# Nanobody design against a bacterial GNAT family N-acetyltransferase

The starting design was a nanobody set against a bacterial GNAT family N-acetyltransferase, with its three CDRs and parts of its framework facing the enzyme. Nothing was tested at the bench: the structures and all effects on binding are model predictions. Residues are numbered sequentially along each chain, without an antibody numbering scheme.

Target: MLSVTRLHTDRLIGTSLSAEDFDDLCNMHQEPRVMATLGGLRSAEQTQRFLRENLDHWEKYGYGIWVFRDQTAKRFVGRGGLRNVTLGDKNEVEVVYAVMAEFWNKGVATEIATVSLKVAFERVGMENIVAFTLPTNWPSRRVMEKVGLRYERDIDHAGLPHVLYRIKREKYRIA

Starting nanobody: EVQLVESGGGLVQAGGSLRLSCVASGIDLELSILAWYRQPPGNERDWVATIYQDIRRYADSVKGRFTVSRDNAKNTLYLQMNSLEPEDTATYYCWDYYFDIWGQGTLVTVSS

Folding the sequences together gives this model.
């Protein structure tokens, strides 16, 4: 449990989401560039709901969203991790990531997704991880490909076409 | 705060038309995925239509009869319902995907 709640990458420290992250999450959720692909800006009250829901996820499953900070200045970089989701009748675990705009194009989302997959396959022992997004979200699709997810199929999600990517445990171990 | 409020429901004869409105507060309609669902009496909620930017999708049961649209200046989502059938009787809800919030619903009753 301790190593799942605290993560290290080349440049980042990840810690399991906590109430102490509220102000940083508020700042992220008020940044238009970041929130453009996440439905727009979120108020402090909506950020509190996001926090509660993801804390509940941690309590229920023992994994969830981490907050990431750079190792040197401890500056908030973004959030990401693993979330249970139901797609149609199937239960899946998705990898998710959101990064502050000043850290874009520096491989940070890839680091977050990579360490999240490491936890999923090596620590929790999951068999599959998915990610899905609108077809036009090429930056997110590129991250998915970089970390080893491959396009599997189109899905209807909320009545709208999405692209689904998957990585299976057997492919993770071979790579 | 984020809120969705439906209106425009009522009693209508088969073959008639209604236009439903959903006023969205605190939601950027161009960045959000918005949908109409309906719950027939004694049944589960069924998907009806979705709008995202210039994409519009419809359930097979309403295709050709219903049209979803939005007015960004009024921050309002619309559902134009034509050629109504008694099977269209339901409480109609609007829903936002990213905030996962529902309106309170508006009742549509189609009499034969």
């Amino acid at each position: 449990m301790l190593s799942v709640t605290r993560l290290h990458t080349d440049r980042l420290i990840g810690t399991s989401l906590s109430a102490e992250d509220f102000d940083d999450l508020c700042n992220m959720h008020q940044e238009p560039r970041v929130m453009a692909t996440l439905g727009g800006l979120r108020s402090a009250e909506q950020t509190q709901r996001f926090l509660r829901e993801n804390l509940d996820h941690w309590e229920k499953y023992g994994y969830g969203i981490w907050v990431f900070r750079d190792q040197t200045a401890k500056r908030f970089v973004g959030r990401g991790g693993l979330r249970n989701v139901t797609l149609g009748d199937k239960n899946e675990v998705e990898v998710v990531y959101a990064v502050m705009a000043e850290f874009w194009n520096k491989g940070v989302a890839t680091e977050i997704a990579t360490v999240s997959l490491k936890v999923a396959f090596e620590r929790v022992g999951m068999e599959n991880i998915v990610a899905f997004t609108l077809p036009t979200n090429w930056p997110s699709r590129r991250v998915m490909e970089k970390v080893g997810l491959r396009y599997e199929r189109d899905i209807d999600h909320a009545g709208l076409p999405h692209v689904l990517y998957r990585i299976k445990r057997e492919k993770y171990r071979i790579a | 705060e984020v809120q969705l409020v439906e209106s425009g429901g009522g009693l209508v004869q088969a073959g008639g038309s209604l236009r439903l409105s959903c006023v969205a507060s605190g939601i950027d309609l161009e960045l959000s995925i918005l949908a109409w669902y309906r719950q027939p009496p004694g049944n589960e909620r069924d998907w009806v239509a979705t709008i995202y930017q210039d994409i519009r999708r419809y359930a097979d049961s309403v295709k050709g009869r219903f049209t979803v649209s939005r007015d960004n200046a009024k921050n309002t989502l619309y559902l134009q319902m034509n050629s109504l059938e008694p099977e269209d009787t339901a409480t109609y809800y609007c829903w936002d995907y990213y905030f996962d919030i529902w309106g309170q619903g508006t009742l549509v009753t189609v009499s034969s």

The nanobody covered three neighbouring patches. Its I33, W47, T50, Y52, I55, R57, W95 and Y97 gathered around the target's 156–161 stretch, with Y52 also reaching L134. Its L31 and Y98 lay against the target's glycine-rich 36–42 segment. Finally, its E1, V2 and F99 sat by the target helix bearing E45 and Q46.

## 1. Y98->H

Y98->H was predicted to bind worse than the starting design. In CDR3, Y98 had packed against the target's L38 and G39, with a backbone hydrogen bond to R42. The mutant could not be placed reliably, so its contacts are unknown. Histidine is smaller and more polar, and may have covered this loop less well.

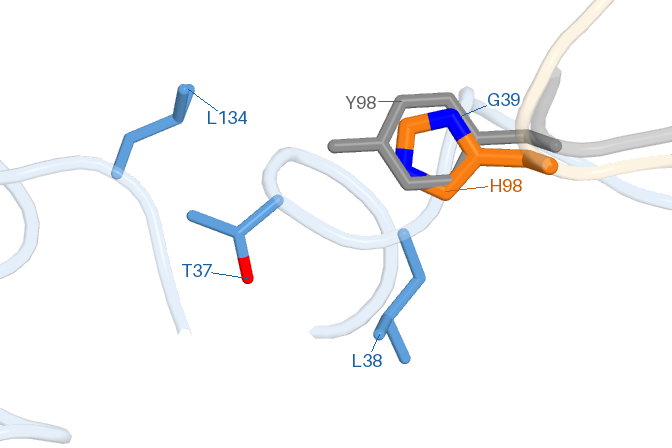
Y98->H beside target T37, L38, G39 and L134, with the old side chain in gray, the new one in orange and target residues in blue. The close-ups each come from a single predicted structure, whose polar contacts are dashed; some don't hold up in repeat predictions, and the text doesn't count them.

## 2. I33->L + I55->M

Predicted affinity decreased with I33->L + I55->M. Both isoleucines, in CDR1 and CDR2 respectively, had rested on the target's L160, and the model found no dependable arrangement without them. The replacements kept the hydrophobic character, so shape may have mattered, though the loss cannot be assigned to either one.

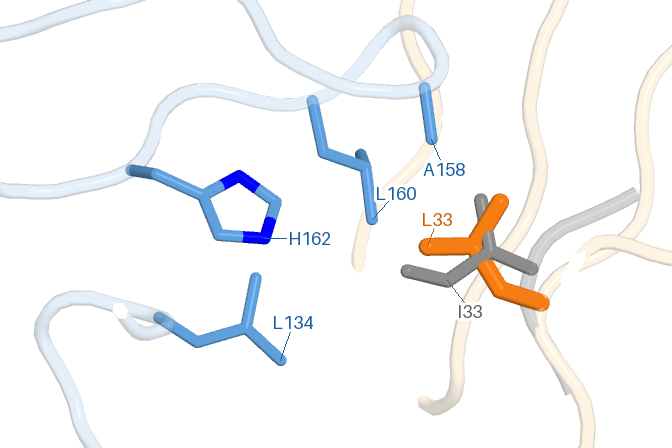
I33->L with target L134, A158, L160 and H162.

## 3. F99->G

F99->G left predicted affinity essentially unchanged. The CDR3 phenylalanine had lain against the target's R42 and Q46, whereas glycine only grazed R49. Elsewhere, the nanobody's S32 gained a hydrogen bond to the backbone of target G39. Either that compensated or the ring had contributed little among these polar neighbours. The starting design remained the current lead.

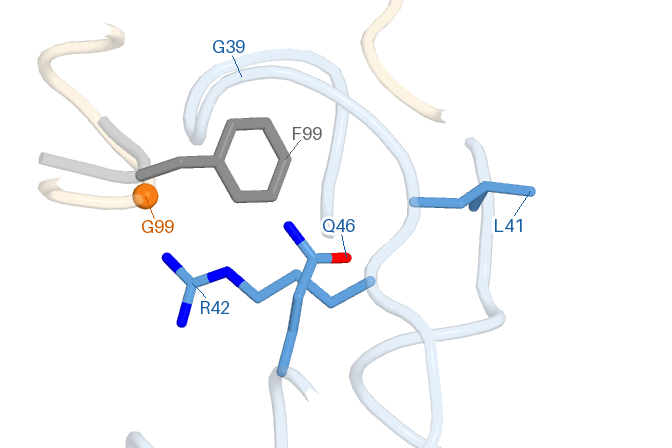
F99->G with target G39, L41, R42 and Q46.

## 4. I101->W

I101->W brought a predicted gain and became the current lead. Isoleucine at this CDR3 position had made no consistent contact, but tryptophan reached R49 on the target helix. A broad indole ring suits arginine, which offers both an aliphatic stem and a flat, charged end.

Other contacts shifted too. The backbone of the nanobody's G26 hydrogen-bonded to target Q46, and Y97 moved its hydrogen bond from target H157 to H162, against which it now also packed. The nanobody's T50 lost its packing on target G159.

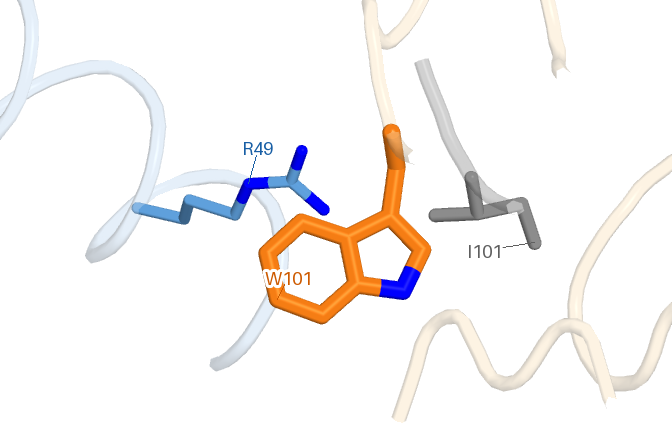
I101->W with target R49.

## 5. L31->V + R57->K

L31->V + R57->K finished level with the current lead in the prediction and was not kept. In CDR1, leucine had covered the target's G39 and G40, while the shorter valine reached only G39. In CDR2, R57 had been only brushing target D156 and G159–P161, despite its salt bridge to D156 in the starting design; lysine settled against G159. The nanobody's W47 also gained a hydrogen bond to the backbone of target A158. Small gains and losses may have cancelled.

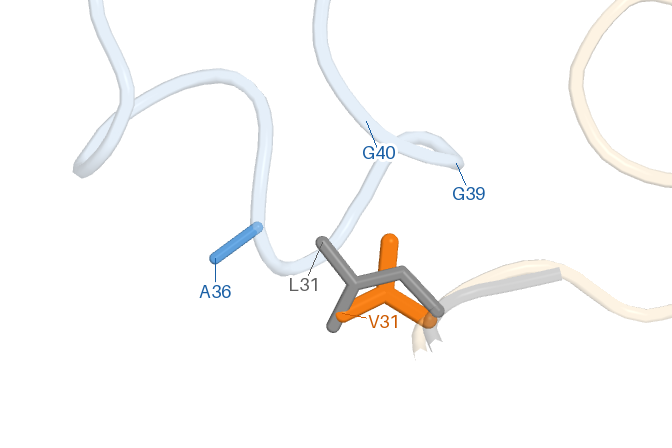
L31->V with target A36, G39 and G40.

## 6. R57->H

With R57->H, predicted affinity stayed about the same, and the current lead stood. Histidine exchanged arginine's glancing contacts for a hydrogen bond to the backbone of target G159. On the nanobody, W47 bonded to the target's A158 backbone, V2 packed on E45 and D96 formed a salt bridge with R42, while F99 lost contact with Q46. The contacts do not explain why these additions yielded no benefit, but arginine appeared dispensable here.

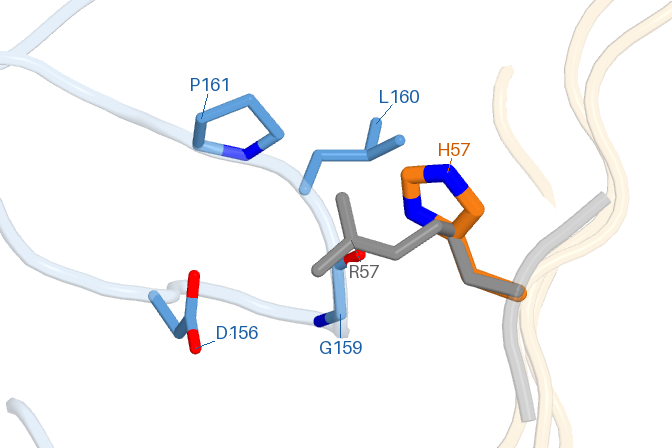
R57->H with target D156, G159, L160 and P161.

## 7. G26->Y + Y97->M

G26->Y + Y97->M came out behind in the prediction. Tyrosine at CDR1 position 26 merely preserved the backbone hydrogen bond to target Q46. In CDR3, Y97 had packed on the target's H157 and H162 and hydrogen-bonded to the latter; methionine touched H157 and A158 but lost H162. The nanobody's Y98 gained a hydrogen bond to the backbone of target T37. Losing H162 is a plausible cause, although the bulk added at 26 could also have contributed.

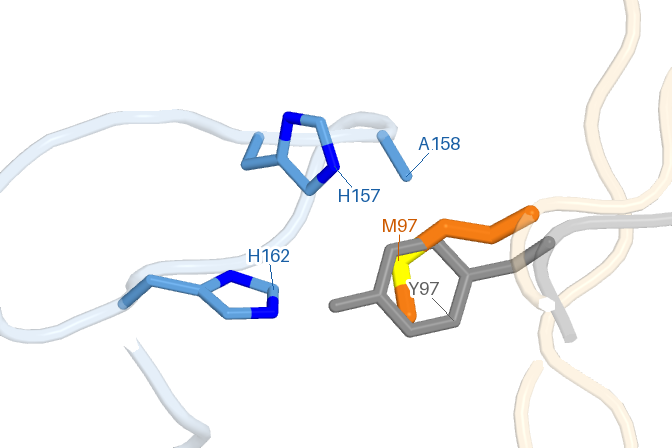
Y97->M with target H157, A158 and H162.

## 8. F99->Q

Predicted affinity increased with F99->Q, which was carried forward as the current lead. Glutamine kept the packing on target R42 and gave up that on Q46. Meanwhile, the nanobody's W47 hydrogen-bonded to the target's A158 backbone, and R57 packed on G159.

Since glycine had been neutral, removing the ring was probably not the whole explanation. Glutamine may have suited the polar surroundings while remaining long enough to lie against R42.

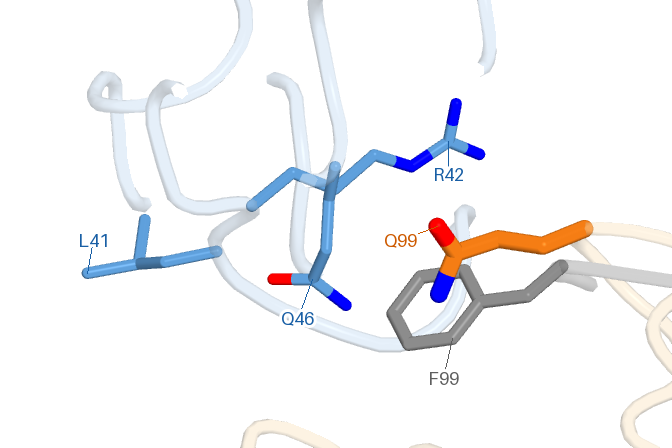
F99->Q with target L41, R42 and Q46.

## 9. G26->S + R57->T

G26->S + R57->T was predicted to bind better, and both replacements entered the current lead. Serine retained the backbone hydrogen bond to target Q46 and added packing against it. Threonine traded arginine's packing on target G159 for a hydrogen bond to that residue's backbone. At the nanobody's N-terminus, E1 now lay against target R49 and formed salt bridges with R49 and R52.

Neither replacement was tested alone. Histidine at 57 had bonded to the same backbone without benefit, so that bond may not account for the gain by itself.

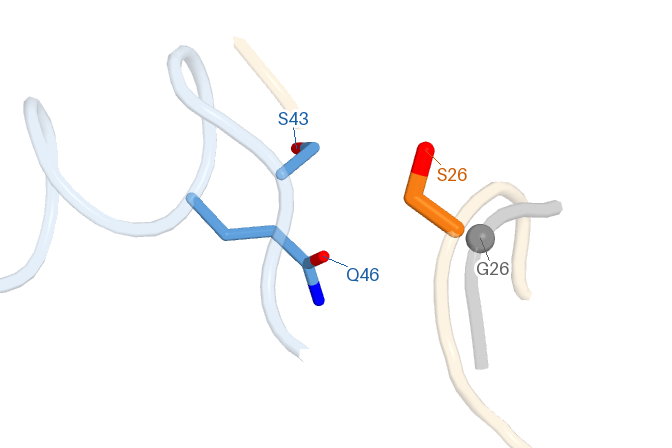
G26->S with target S43 and Q46.

## 10. L31->M

L31->M made no appreciable difference to predicted affinity and was set aside. Methionine kept leucine's contacts with the target's G39 and G40 and extended to A36. Its greater flexibility may have offset the extra reach across this shallow surface.

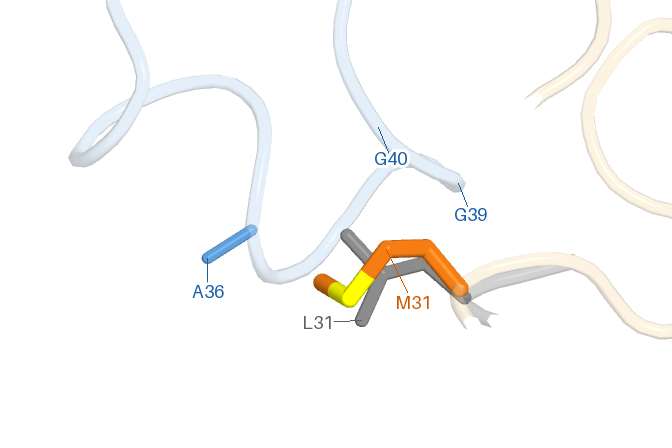
L31->M with target A36, G39 and G40.

## 11. W101->I

Predicted affinity was lower after W101->I, which restored the original residue. In the current lead, tryptophan packed on the target's Q46 and R49 and hydrogen-bonded to E53. Isoleucine, with no ring or side-chain donor, kept only R49, and the nanobody's E1 lost its packing and salt bridges on the helix. New packing by T50, Y97 and Q99, on target G159, A158 and Q46 respectively, did not make up the difference. The reversal supported a direct role for W101, which stayed.

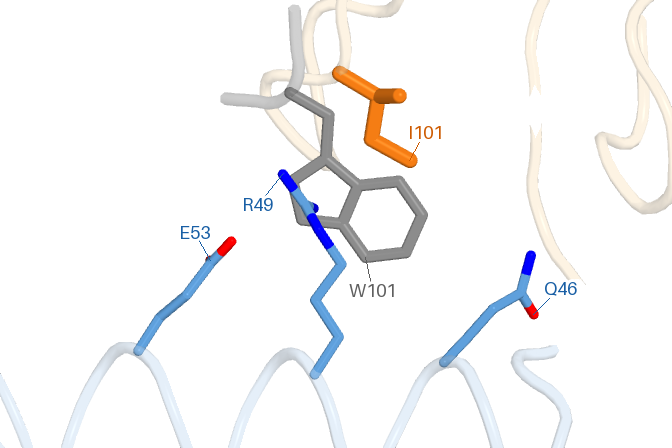
W101->I with target Q46, R49 and E53.

## 12. Y52->W + Y97->L

Y52->W + Y97->L produced a large predicted loss. In CDR2, tryptophan touched the same target residues as tyrosine, L134 and L160. Leucine at 97 retained target H157 but lost both the packing and the hydrogen bond with H162. The nanobody's E1 again let go of target R49 and R52, while Q99 gained contact with Q46. The loss of H162 echoed the methionine mutant, though the larger ring at 52 may have shared responsibility.

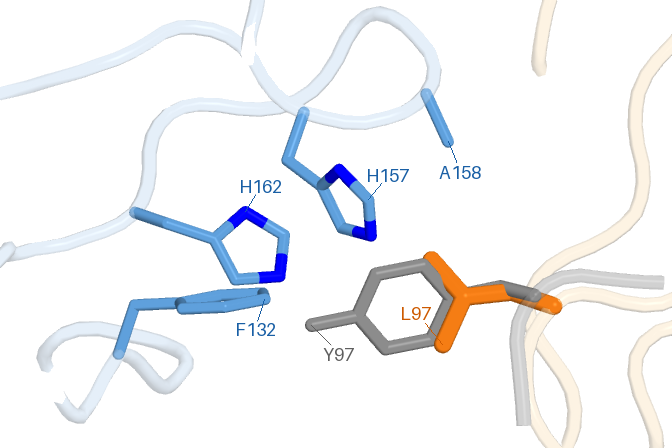
Y97->L with target F132, H157, A158 and H162.

## 13. L31->T

L31->T fell behind the current lead in the prediction. Threonine packed on target G39 and hydrogen-bonded to its backbone, but no longer reached G40 as leucine had. The new bond probably did not repay the lost nonpolar coverage and the cost of drawing a hydroxyl out of water.

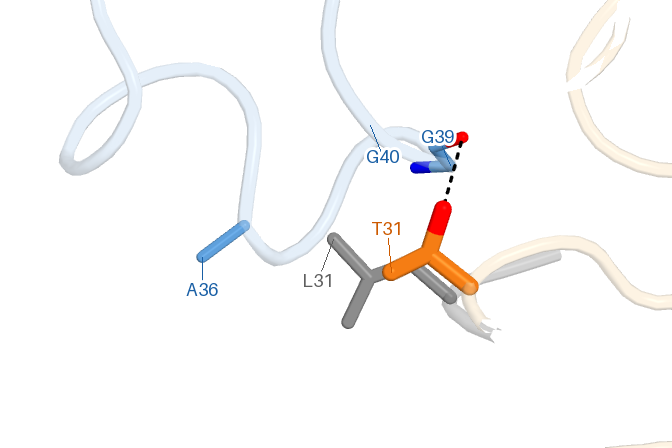
L31->T with target A36, G39 and G40.

## 14. L31->V + I33->V

Predicted affinity decreased sharply with L31->V + I33->V. V31 held the target's G39 but lost G40, and V33 still touched L160. Farther away, the nanobody's E1 lost its packing on target R49, and W101 lost its hydrogen bond to E53.

Valine at 31 had been tolerated alongside K57 in an earlier design. That casts suspicion on position 33, or on shortening both CDR1 side chains at once, without isolating either cause.

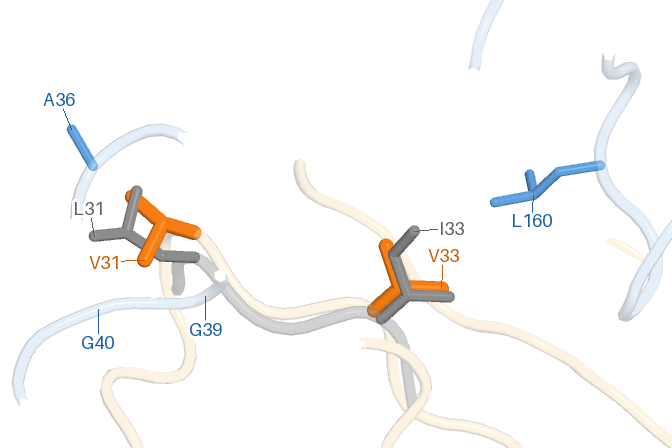
L31->V + I33->V with target A36, G39, G40 and L160.

## 15. Y97->L + Y98->K

Y97->L + Y98->K was predicted to bind far worse. Y97 had engaged the target's H157 and H162, while Y98 had covered T37, L38 and G39. No trustworthy binding geometry emerged for the mutant. Removing both rings may have loosened CDR3 from two patches together, and lysine would have brought a charge to a surface where tyrosine had mainly packed.

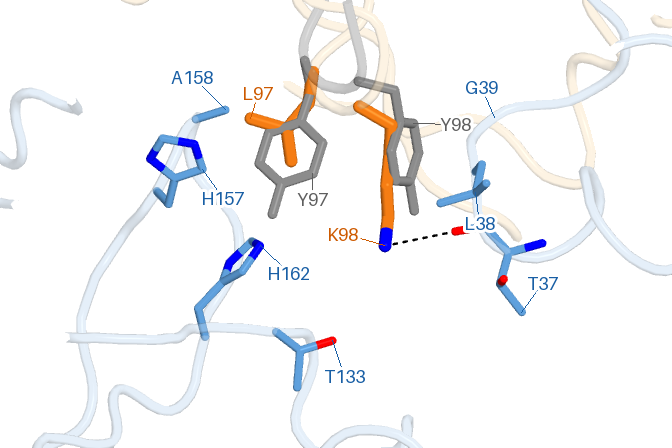
Y97->L + Y98->K with target T37, L38, G39, T133, H157, A158 and H162.

## The resulting design

The best design overall was the one from trial 9, carrying G26->S + R57->T + F99->Q + I101->W. Its predicted affinity was far higher than that of the starting design, and its interface was modelled with confidence.

Final nanobody: EVQLVESGGGLVQAGGSLRLSCVASSIDLELSILAWYRQPPGNERDWVATIYQDIRTYADSVKGRFTVSRDNAKNTLYLQMNSLEPEDTATYYCWDYYQDWWGQGTLVTVSS

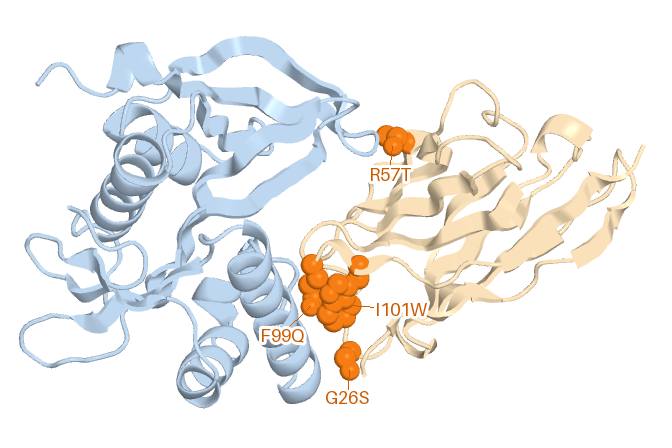
The final complex, with the target in pale blue, the nanobody in pale orange and the side chains that differ from the start as orange spheres.

## What the predictions favor

Along the target's Q46–E53 helix, the predictions favored tryptophan at nanobody position 101, able to pack on R49 and donate a hydrogen bond to E53. The nanobody's acidic E1 complemented target R49 and R52, though it was never varied. Glutamine was preferred to phenylalanine at 99, beside target R42. Small polar residues at 26 and 57, facing target Q46 and G159, were favored as a pair.

At the target's H157–H162 hairpin, the predictions favored keeping the nanobody's Y97 for both its ring and its hydroxyl, along with I33 and Y52 against target L160. Every mutant altering these fared worse, although each carried a second replacement. Over the target's T37–G40 segment, they favored Y98 and a long hydrophobic side chain at 31, either leucine or methionine.

The changes to avoid were a small polar residue at 31, histidine at 98, loss of the CDR3 tyrosines or tryptophan, and shortening 31 and 33 together. An added hydrogen bond or a wider reach did not by itself ensure higher predicted affinity.